# Side-chain swaps in a minibinder against a YokE-like PH domain

The starting design was a 76-residue minibinder that laid its first strand along a strand of the target, with its first helix resting alongside. The target was a YokE-like PH domain-containing protein from Aerococcus, or possibly one domain of it. No binder here was made or tested; all structures and binding effects are predictions.

Target sequence: MNEALKIENINKFFDEIGKPVSTNFVYGYEDPKNSSFLLLGSLSVIDQKYYIAAFFENEIVLAPLTRTGKFQGNYISIPQNQIKDIRVKKGLIQYKVIIDIDNQKYILKCNKFIFNIPWQKENIQHLENNAWYIK

Starting binder: SRARRIADRISRLLLEANEASKRGDDERVEAAFERARRAAVRLRRVTGVTATIRYGLVGQPERVISASEDDEDEDD

Predicted structure:
Amino acid sequence: MNEALKIENINKFFDEIGKPVSTNFVYGYEDPKNSSFLLLGSLSVIDQKYYIAAFFENEIVLAPLTRTGKFQGNYISIPQNQIKDIRVKKGLIQYKVIIDIDNQKYILKCNKFIFNIPWQKENIQHLENNAWYIK
Amino acid sequence: SRARRIADRISRLLLEANEASKRGDDERVEAAFERARRAAVRLRRVTGVTATIRYGLVGQPERVISASEDDEDEDD
């Protein structure tokens, strides 16, 4: 099992930043064509393609991970009032979370089934049941 | 591209701030954040994005990046 993506470690990180989570997060990676995500710098400032994305009523938090799935201590918060539009496209094996900010798009890819990440499917279902907290 | 190079620089500066924070080197944290903020202003000029976002490090207060370019005017 990949110890770095245990729920306990994820809960610890989000508790440490004062943003406790339950089932409102997913593991995802950004599309290589996300050159448009350079729009804020902060969405691209971490030399990593993998994230824990946590969805809250008023913000979306992206916490970058190393290639081994470890938190690095940094994160960004995108207040929902700064987001023009959020769309979630359901695929057979993958969800795409598309975040429009100004005239730029950020696409986070969330596979439903990931080796050693059993909570992913359950958390996606929770987010679906809560409309991904999109207003 | 120029936007990608600026974004990579911001990424390295934020990693530097994170490492300095782990050492308790608050002066280095502040210097790296200021350099990252200046680079973020340049990136916004290249990309046209003005949205406000927050940066965070464990053990540090969140930092807000303004949508304005006020502190990066290159003219006297």

Binder Arg54, Gly56 and Val58 formed backbone hydrogen bonds with target Ser77, Tyr75 and Gly73, respectively. At one end of this pairing, binder residues 49 to 52 met target Gln82 and Asp102. At the other, binder Glu62 formed a salt bridge with target Lys19. Each variant carried swaps in the binder and was compared with the baseline, the best design up to that point.

## Ile10 to Val, Arg54 to Val, Gly56 to Ala

Adding these swaps was predicted to weaken binding. Val54 and Ala56 kept their backbone bonds and added packing against target Ser77 and Tyr75, while binder Val49 lost target Leu39. The contacts offered no clear explanation.

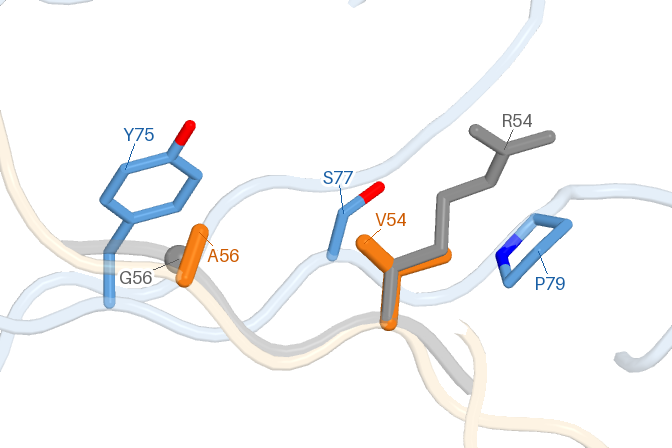
Arg54 to Val and Gly56 to Ala near target Tyr75 and Ser77, with old side chains gray, new ones orange and target residues blue. In every panel, a dashed line is a polar contact in that particular model; the text goes by what most predictions agree on, which may be fewer bonds.

## Arg54 to Met

With Arg54 to Met, predicted binding stayed where it was. The bond to target Ser77 survived, and because it used only backbone atoms, the side chain probably mattered little here. The baseline was retained.

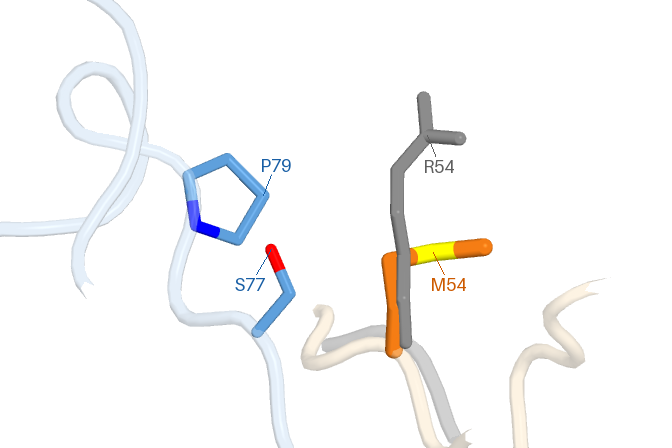
Arg54 to Met near target Ser77 and Pro79.

## Leu14 to Tyr, Leu15 to Met, Ile53 to Leu, Gly56 to Gln

This variant ended up binding far worse in the model, with no reliable placement on the target. Ile53 had rested against target Leu40, and Gly56 had paired with target Tyr75. A long glutamine may have crowded that pairing, but no swap was isolated.

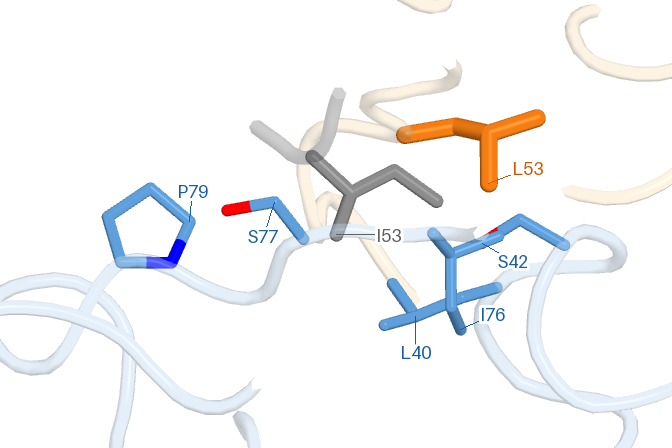
Ile53 to Leu, overlaid on the earlier pose, near target Leu40 and Ile76.

## Ala51 to Trp, Ile53 to Phe, Tyr55 to Asn, Glu62 to Tyr

Together, these swaps were expected to make binding much weaker. No convincing complex emerged. They enlarged two interface residues, removed the ring lying against target Ile76 and erased the charge facing target Lys19, any of which could have contributed.

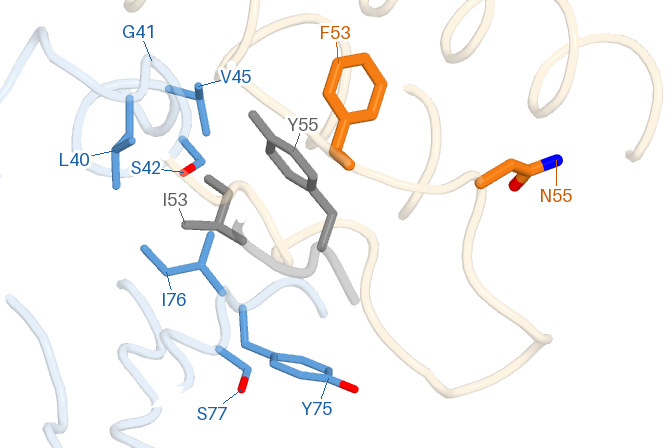
Tyr55 to Asn and Ile53 to Phe, overlaid on the earlier pose, near target Leu40 and Ile76.

## Leu15 to Tyr, Leu43 to Glu, Val58 to Leu, Glu62 to Lys

When it came to this set, computed binding got far worse, and the binder's position became uncertain. Possible causes included Lys62 repelling target Lys19, and Glu43 bringing charge near target Leu38 and Leu40.

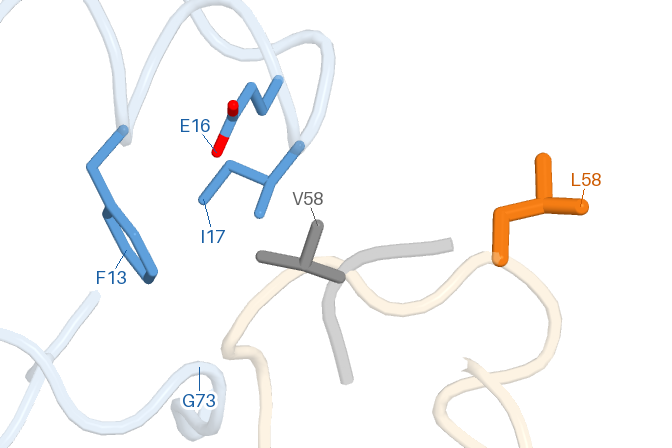
Val58 to Leu, overlaid on the earlier pose, near target Phe13 and Glu16.

## Leu14 to Ile, Val49 to Ser, Ile53 to Val

As for these swaps, the binder was predicted to bind about as well as before, and they were not kept. Ser49 traded packing for a hydrogen bond to target Asp102, while Val53 touched target Ile76 instead of Leu40. Gains and losses may have balanced.

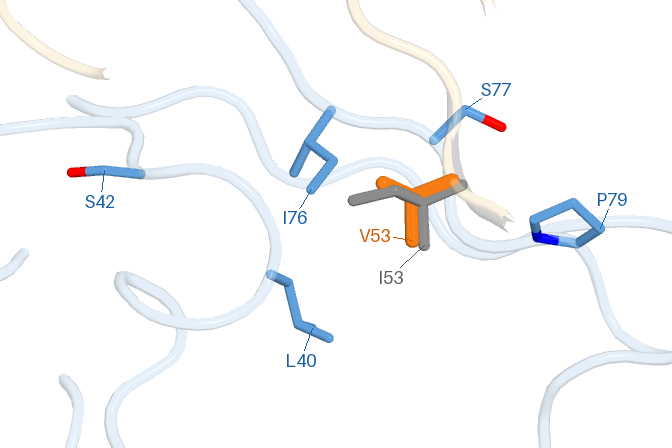
Ile53 to Val near target Leu40 and Ile76.

## Ser11 to Glu, Val49 to Asn, Thr52 to Val, Ile65 to Val

Adding this group made predicted binding tighter, and the variant became the baseline. Glu11 met target Ser42 instead of Val45, Asn49 stayed against target Asp102, and Val52 added packing on target Gln82. Val65 made no lasting contact. Elsewhere, binder Arg44 and Arg54 gained salt bridges to target Asp102 and Glu59, respectively. These plausibly helped, although no single swap could be credited.

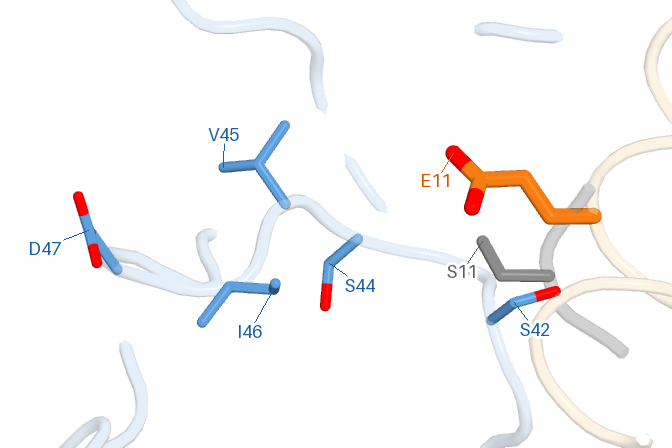
Ser11 to Glu near target Ser42 and Val45.

## Leu57 to Phe

With Leu57 to Phe, modelled binding got better, and the swap was carried forward. Like leucine, phenylalanine lay against target Gly73 and Asn74, but its flat ring may have better covered the backbone exposed at glycine. Binder Leu14 also gained packing on target Asn74, and binder Asn49 a hydrogen bond to target Gln104.

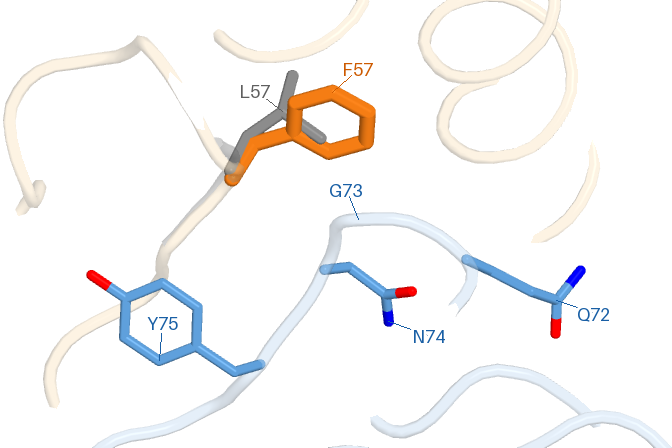
Leu57 to Phe near target Gly73 and Asn74.

## Arg44 to Ile

After Arg44 to Ile, the binder ended up with far worse predicted binding. Arginine had reached from the second helix to form a salt bridge with target Asp102, whereas isoleucine only grazed target Leu39. The position apparently needed reach and positive charge.

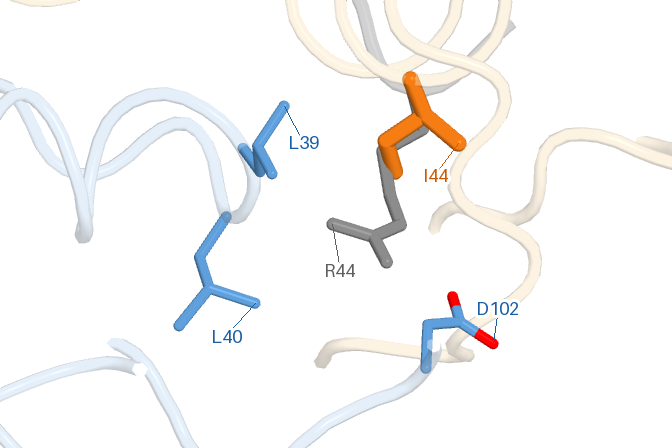
Arg44 to Ile near target Leu39 and Asp102.

## Glu11 to Tyr, Arg54 to Asn, Glu62 to Lys

Making these swaps was expected to weaken binding greatly. Asn54 kept its backbone pairing but lost the salt bridge to target Glu59, and Lys62 lost the contacts with target Lys19 and Tyr75. Packing of Tyr11 against target Ser42 and Asn74 evidently did not compensate.

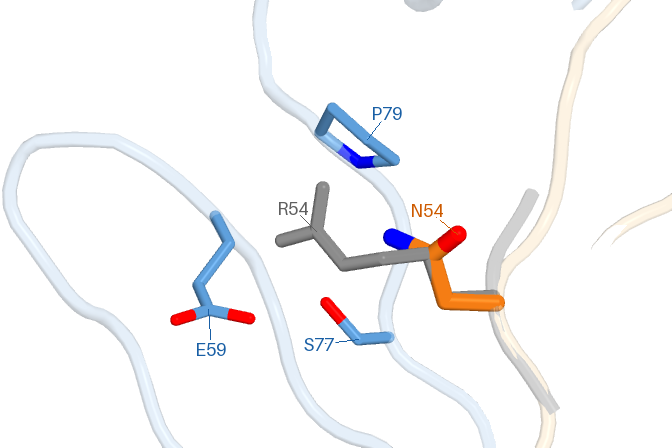
Arg54 to Asn near target Glu59 and Ser77.

## Ala51 to Asp

In the case of Ala51 to Asp, computed binding got much worse. Alanine's backbone bond to target Asp102 disappeared, and the new carboxylate sat close to that same acidic residue. Repulsion between the negative charges was the likely cause.

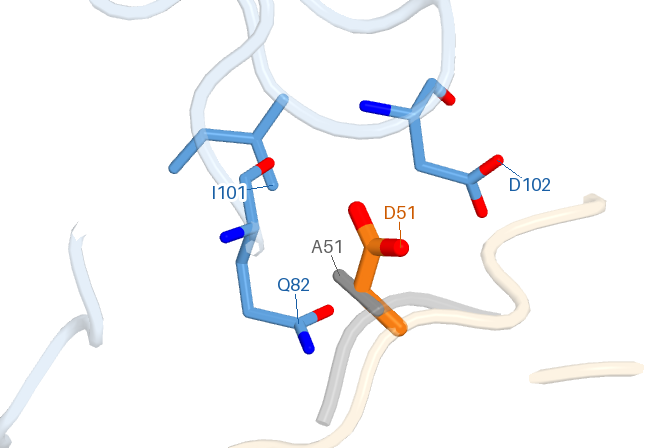
Ala51 to Asp near target Ile101 and Asp102.

## Ile53 to Ser, Arg54 to Glu, Tyr55 to Thr, Gly56 to Leu

This variant came out binding far worse in the prediction, without a trustworthy pose. Rewriting the strand removed side chains that had packed against target Leu40 and Ile76, reversed the charge facing target Glu59 and added bulk at the glycine. Their effects could not be separated.

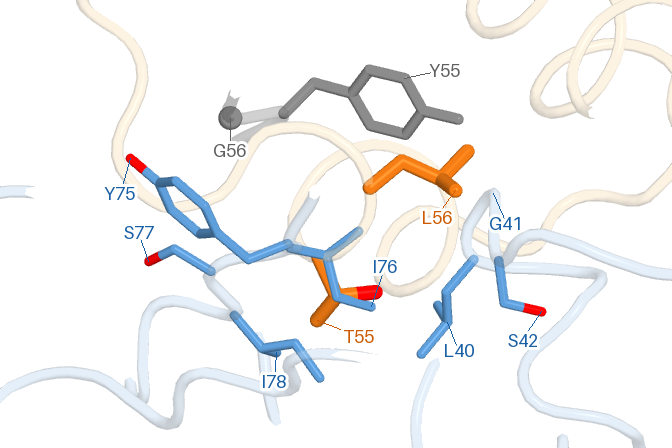
Tyr55 to Thr and Gly56 to Leu, overlaid on the earlier pose, near target Tyr75 and Ile76.

## Glu11 to Ile

Introducing Glu11 to Ile was predicted to make binding much weaker. Both residues touched target Leu43, so the local contact did not explain it. The binder shifted, however, and its Arg54 lost the salt bridge to target Glu59.

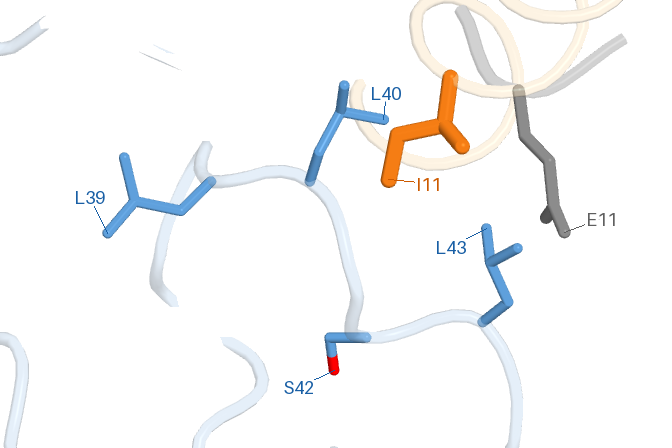
Glu11 to Ile near target Ser42 and Leu43, with the old binder overlaid on the new pose.

## Tyr55 to Asp

With Tyr55 to Asp, modelled binding fell sharply, and no dependable pose remained. Tyrosine had packed against target Gly41 and Ile76 and hydrogen-bonded to that glycine's backbone. A short, charged side chain, costly to strip of water, probably suited this largely nonpolar patch poorly.

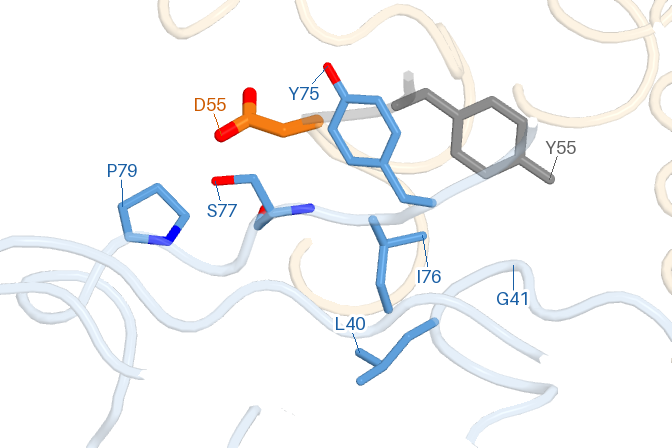
Tyr55 to Asp, overlaid on the earlier pose, near target Gly41 and Ile76.

## Ala7 to Arg

As for Ala7 to Arg, the binder was predicted to bind far worse. Alanine had only brushed target Leu38 and Leu43. Arginine pressed against target Leu39, and the binder moved, losing hydrogen bonds to target Asp102 and Gln104. There may have been little room for a long, charged residue beside this leucine-rich loop.

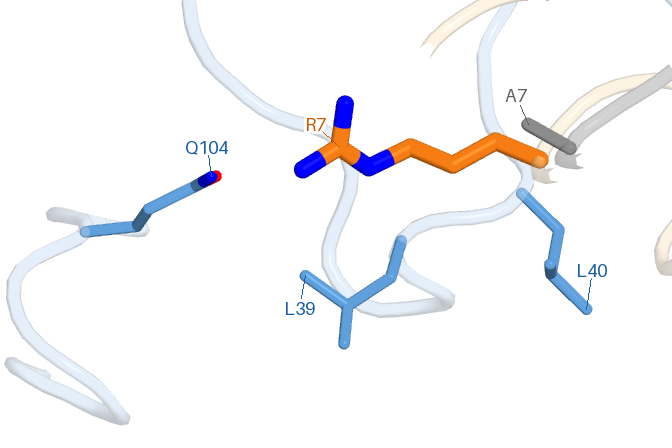
Ala7 to Arg near target Leu39 and Leu40, with the old binder overlaid on the new pose.

## Leu14 to Asp, Ala51 to Gly, Glu62 to Asp

Adding these swaps made computed binding much weaker. Asp14 gained a hydrogen bond to target Asn74 and Gly51 kept its backbone bond, but the pose shifted. The shorter Asp62 still paired with target Lys19 yet lost target Tyr75, hinting that length mattered as well as charge.

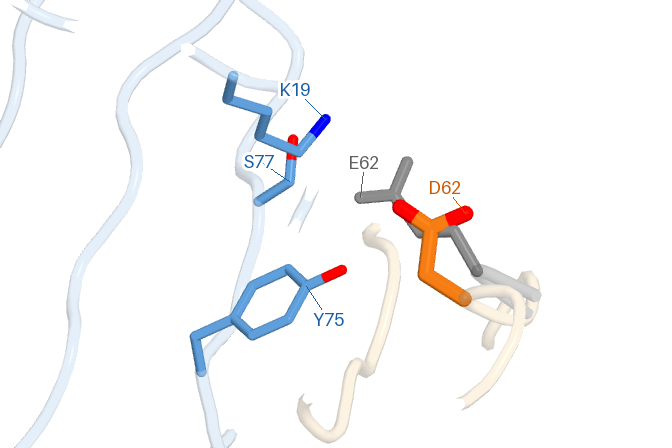
Glu62 to Asp near target Lys19 and Tyr75.

## Arg4 to Glu, Arg44 to Glu, Val52 to Ala, Val58 to Ile

For this combination, predicted binding got far worse, and the binder could not be placed with confidence. Glu44 put a negative charge where arginine had paired with target Asp102, a plausible cause, though the other swaps may have contributed.

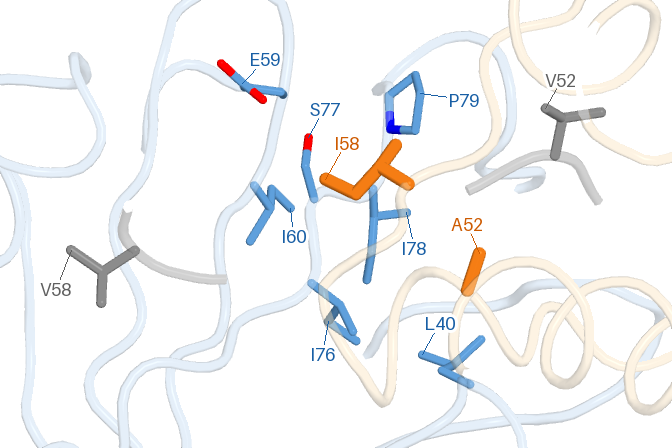
Val58 to Ile and Val52 to Ala, overlaid on the earlier pose, with target Ile76 and Ile78.

## Leu14 to Tyr, Val52 to Tyr, Val58 to Lys

With these swaps, the binder ended up binding much worse in the model and had no clear pose. Leu14 had touched target Asn74, Val52 target Gln82, and Val58 target Glu16, Ile17 and Gly73. The larger replacements may not have fitted.

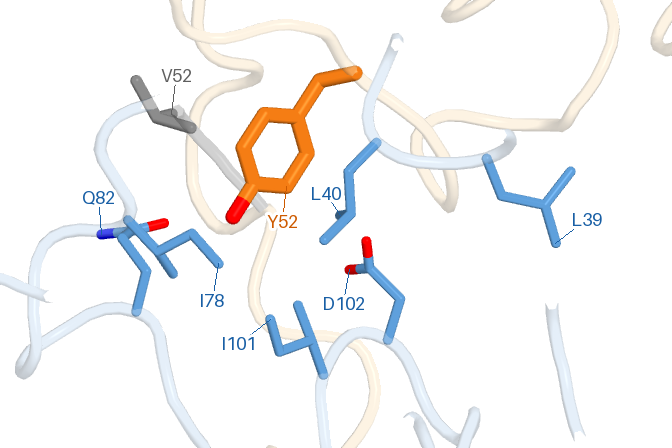
Val52 to Tyr, overlaid on the earlier pose, near target Gln82 and Ile101.

## Ile10 to Leu, Val52 to Pro, Tyr55 to Leu

Adding these swaps was predicted to tighten binding, and they were kept. Leu10 lightly touched target Leu38 and Leu40, Pro52 kept the packing on target Gln82 without the backbone bond, and Leu55 only grazed target Tyr75. Binder Ile53 gained target Leu39. The contacts did not readily explain the improvement, though proline may have stiffened the loop in a useful shape.

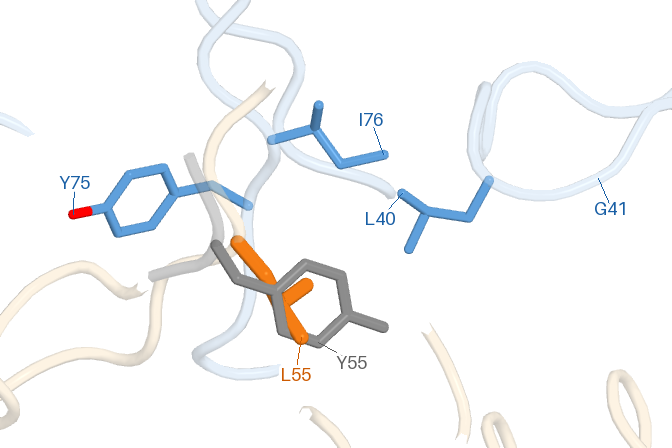
Tyr55 to Leu near target Gly41, Tyr75 and Ile76.

## The resulting design

That last variant was the best overall, with far better predicted binding than the start. It carried Ile10 to Leu, Ser11 to Glu, Val49 to Asn, Thr52 to Pro, Tyr55 to Leu, Leu57 to Phe and Ile65 to Val.

Final binder: SRARRIADRLERLLLEANEASKRGDDERVEAAFERARRAAVRLRRVTGNTAPIRLGFVGQPERVVSASEDDEDEDD

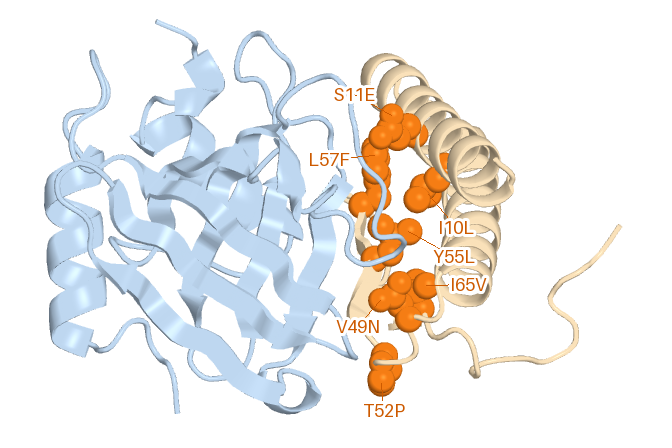
The final complex, with the target pale blue, the binder pale orange and side chains changed from the start as orange spheres.

## What this target wants from a binder

The predictions favored backbone pairing from binder positions 54, 56 and 58 to target Ser77, Tyr75 and Gly73, supported by nonpolar side chains at binder 53, 55 and 58 and an aromatic ring at 57. Every variant replacing binder Gly56 fared worse, though always alongside other swaps.

Around target Asp102, they favored binder Arg44 for a salt bridge and a small, uncharged residue at 51, with Asn49 and Thr50 supplying hydrogen bonds. In the best model, binder Glu62 paired with target Lys19 and Tyr75, and binder Glu11 with target Lys49.

The clearest things to avoid in the binder, each predicted to be costly alone, were aspartate at 51 or 55, arginine at 7, and isoleucine at 11 or 44.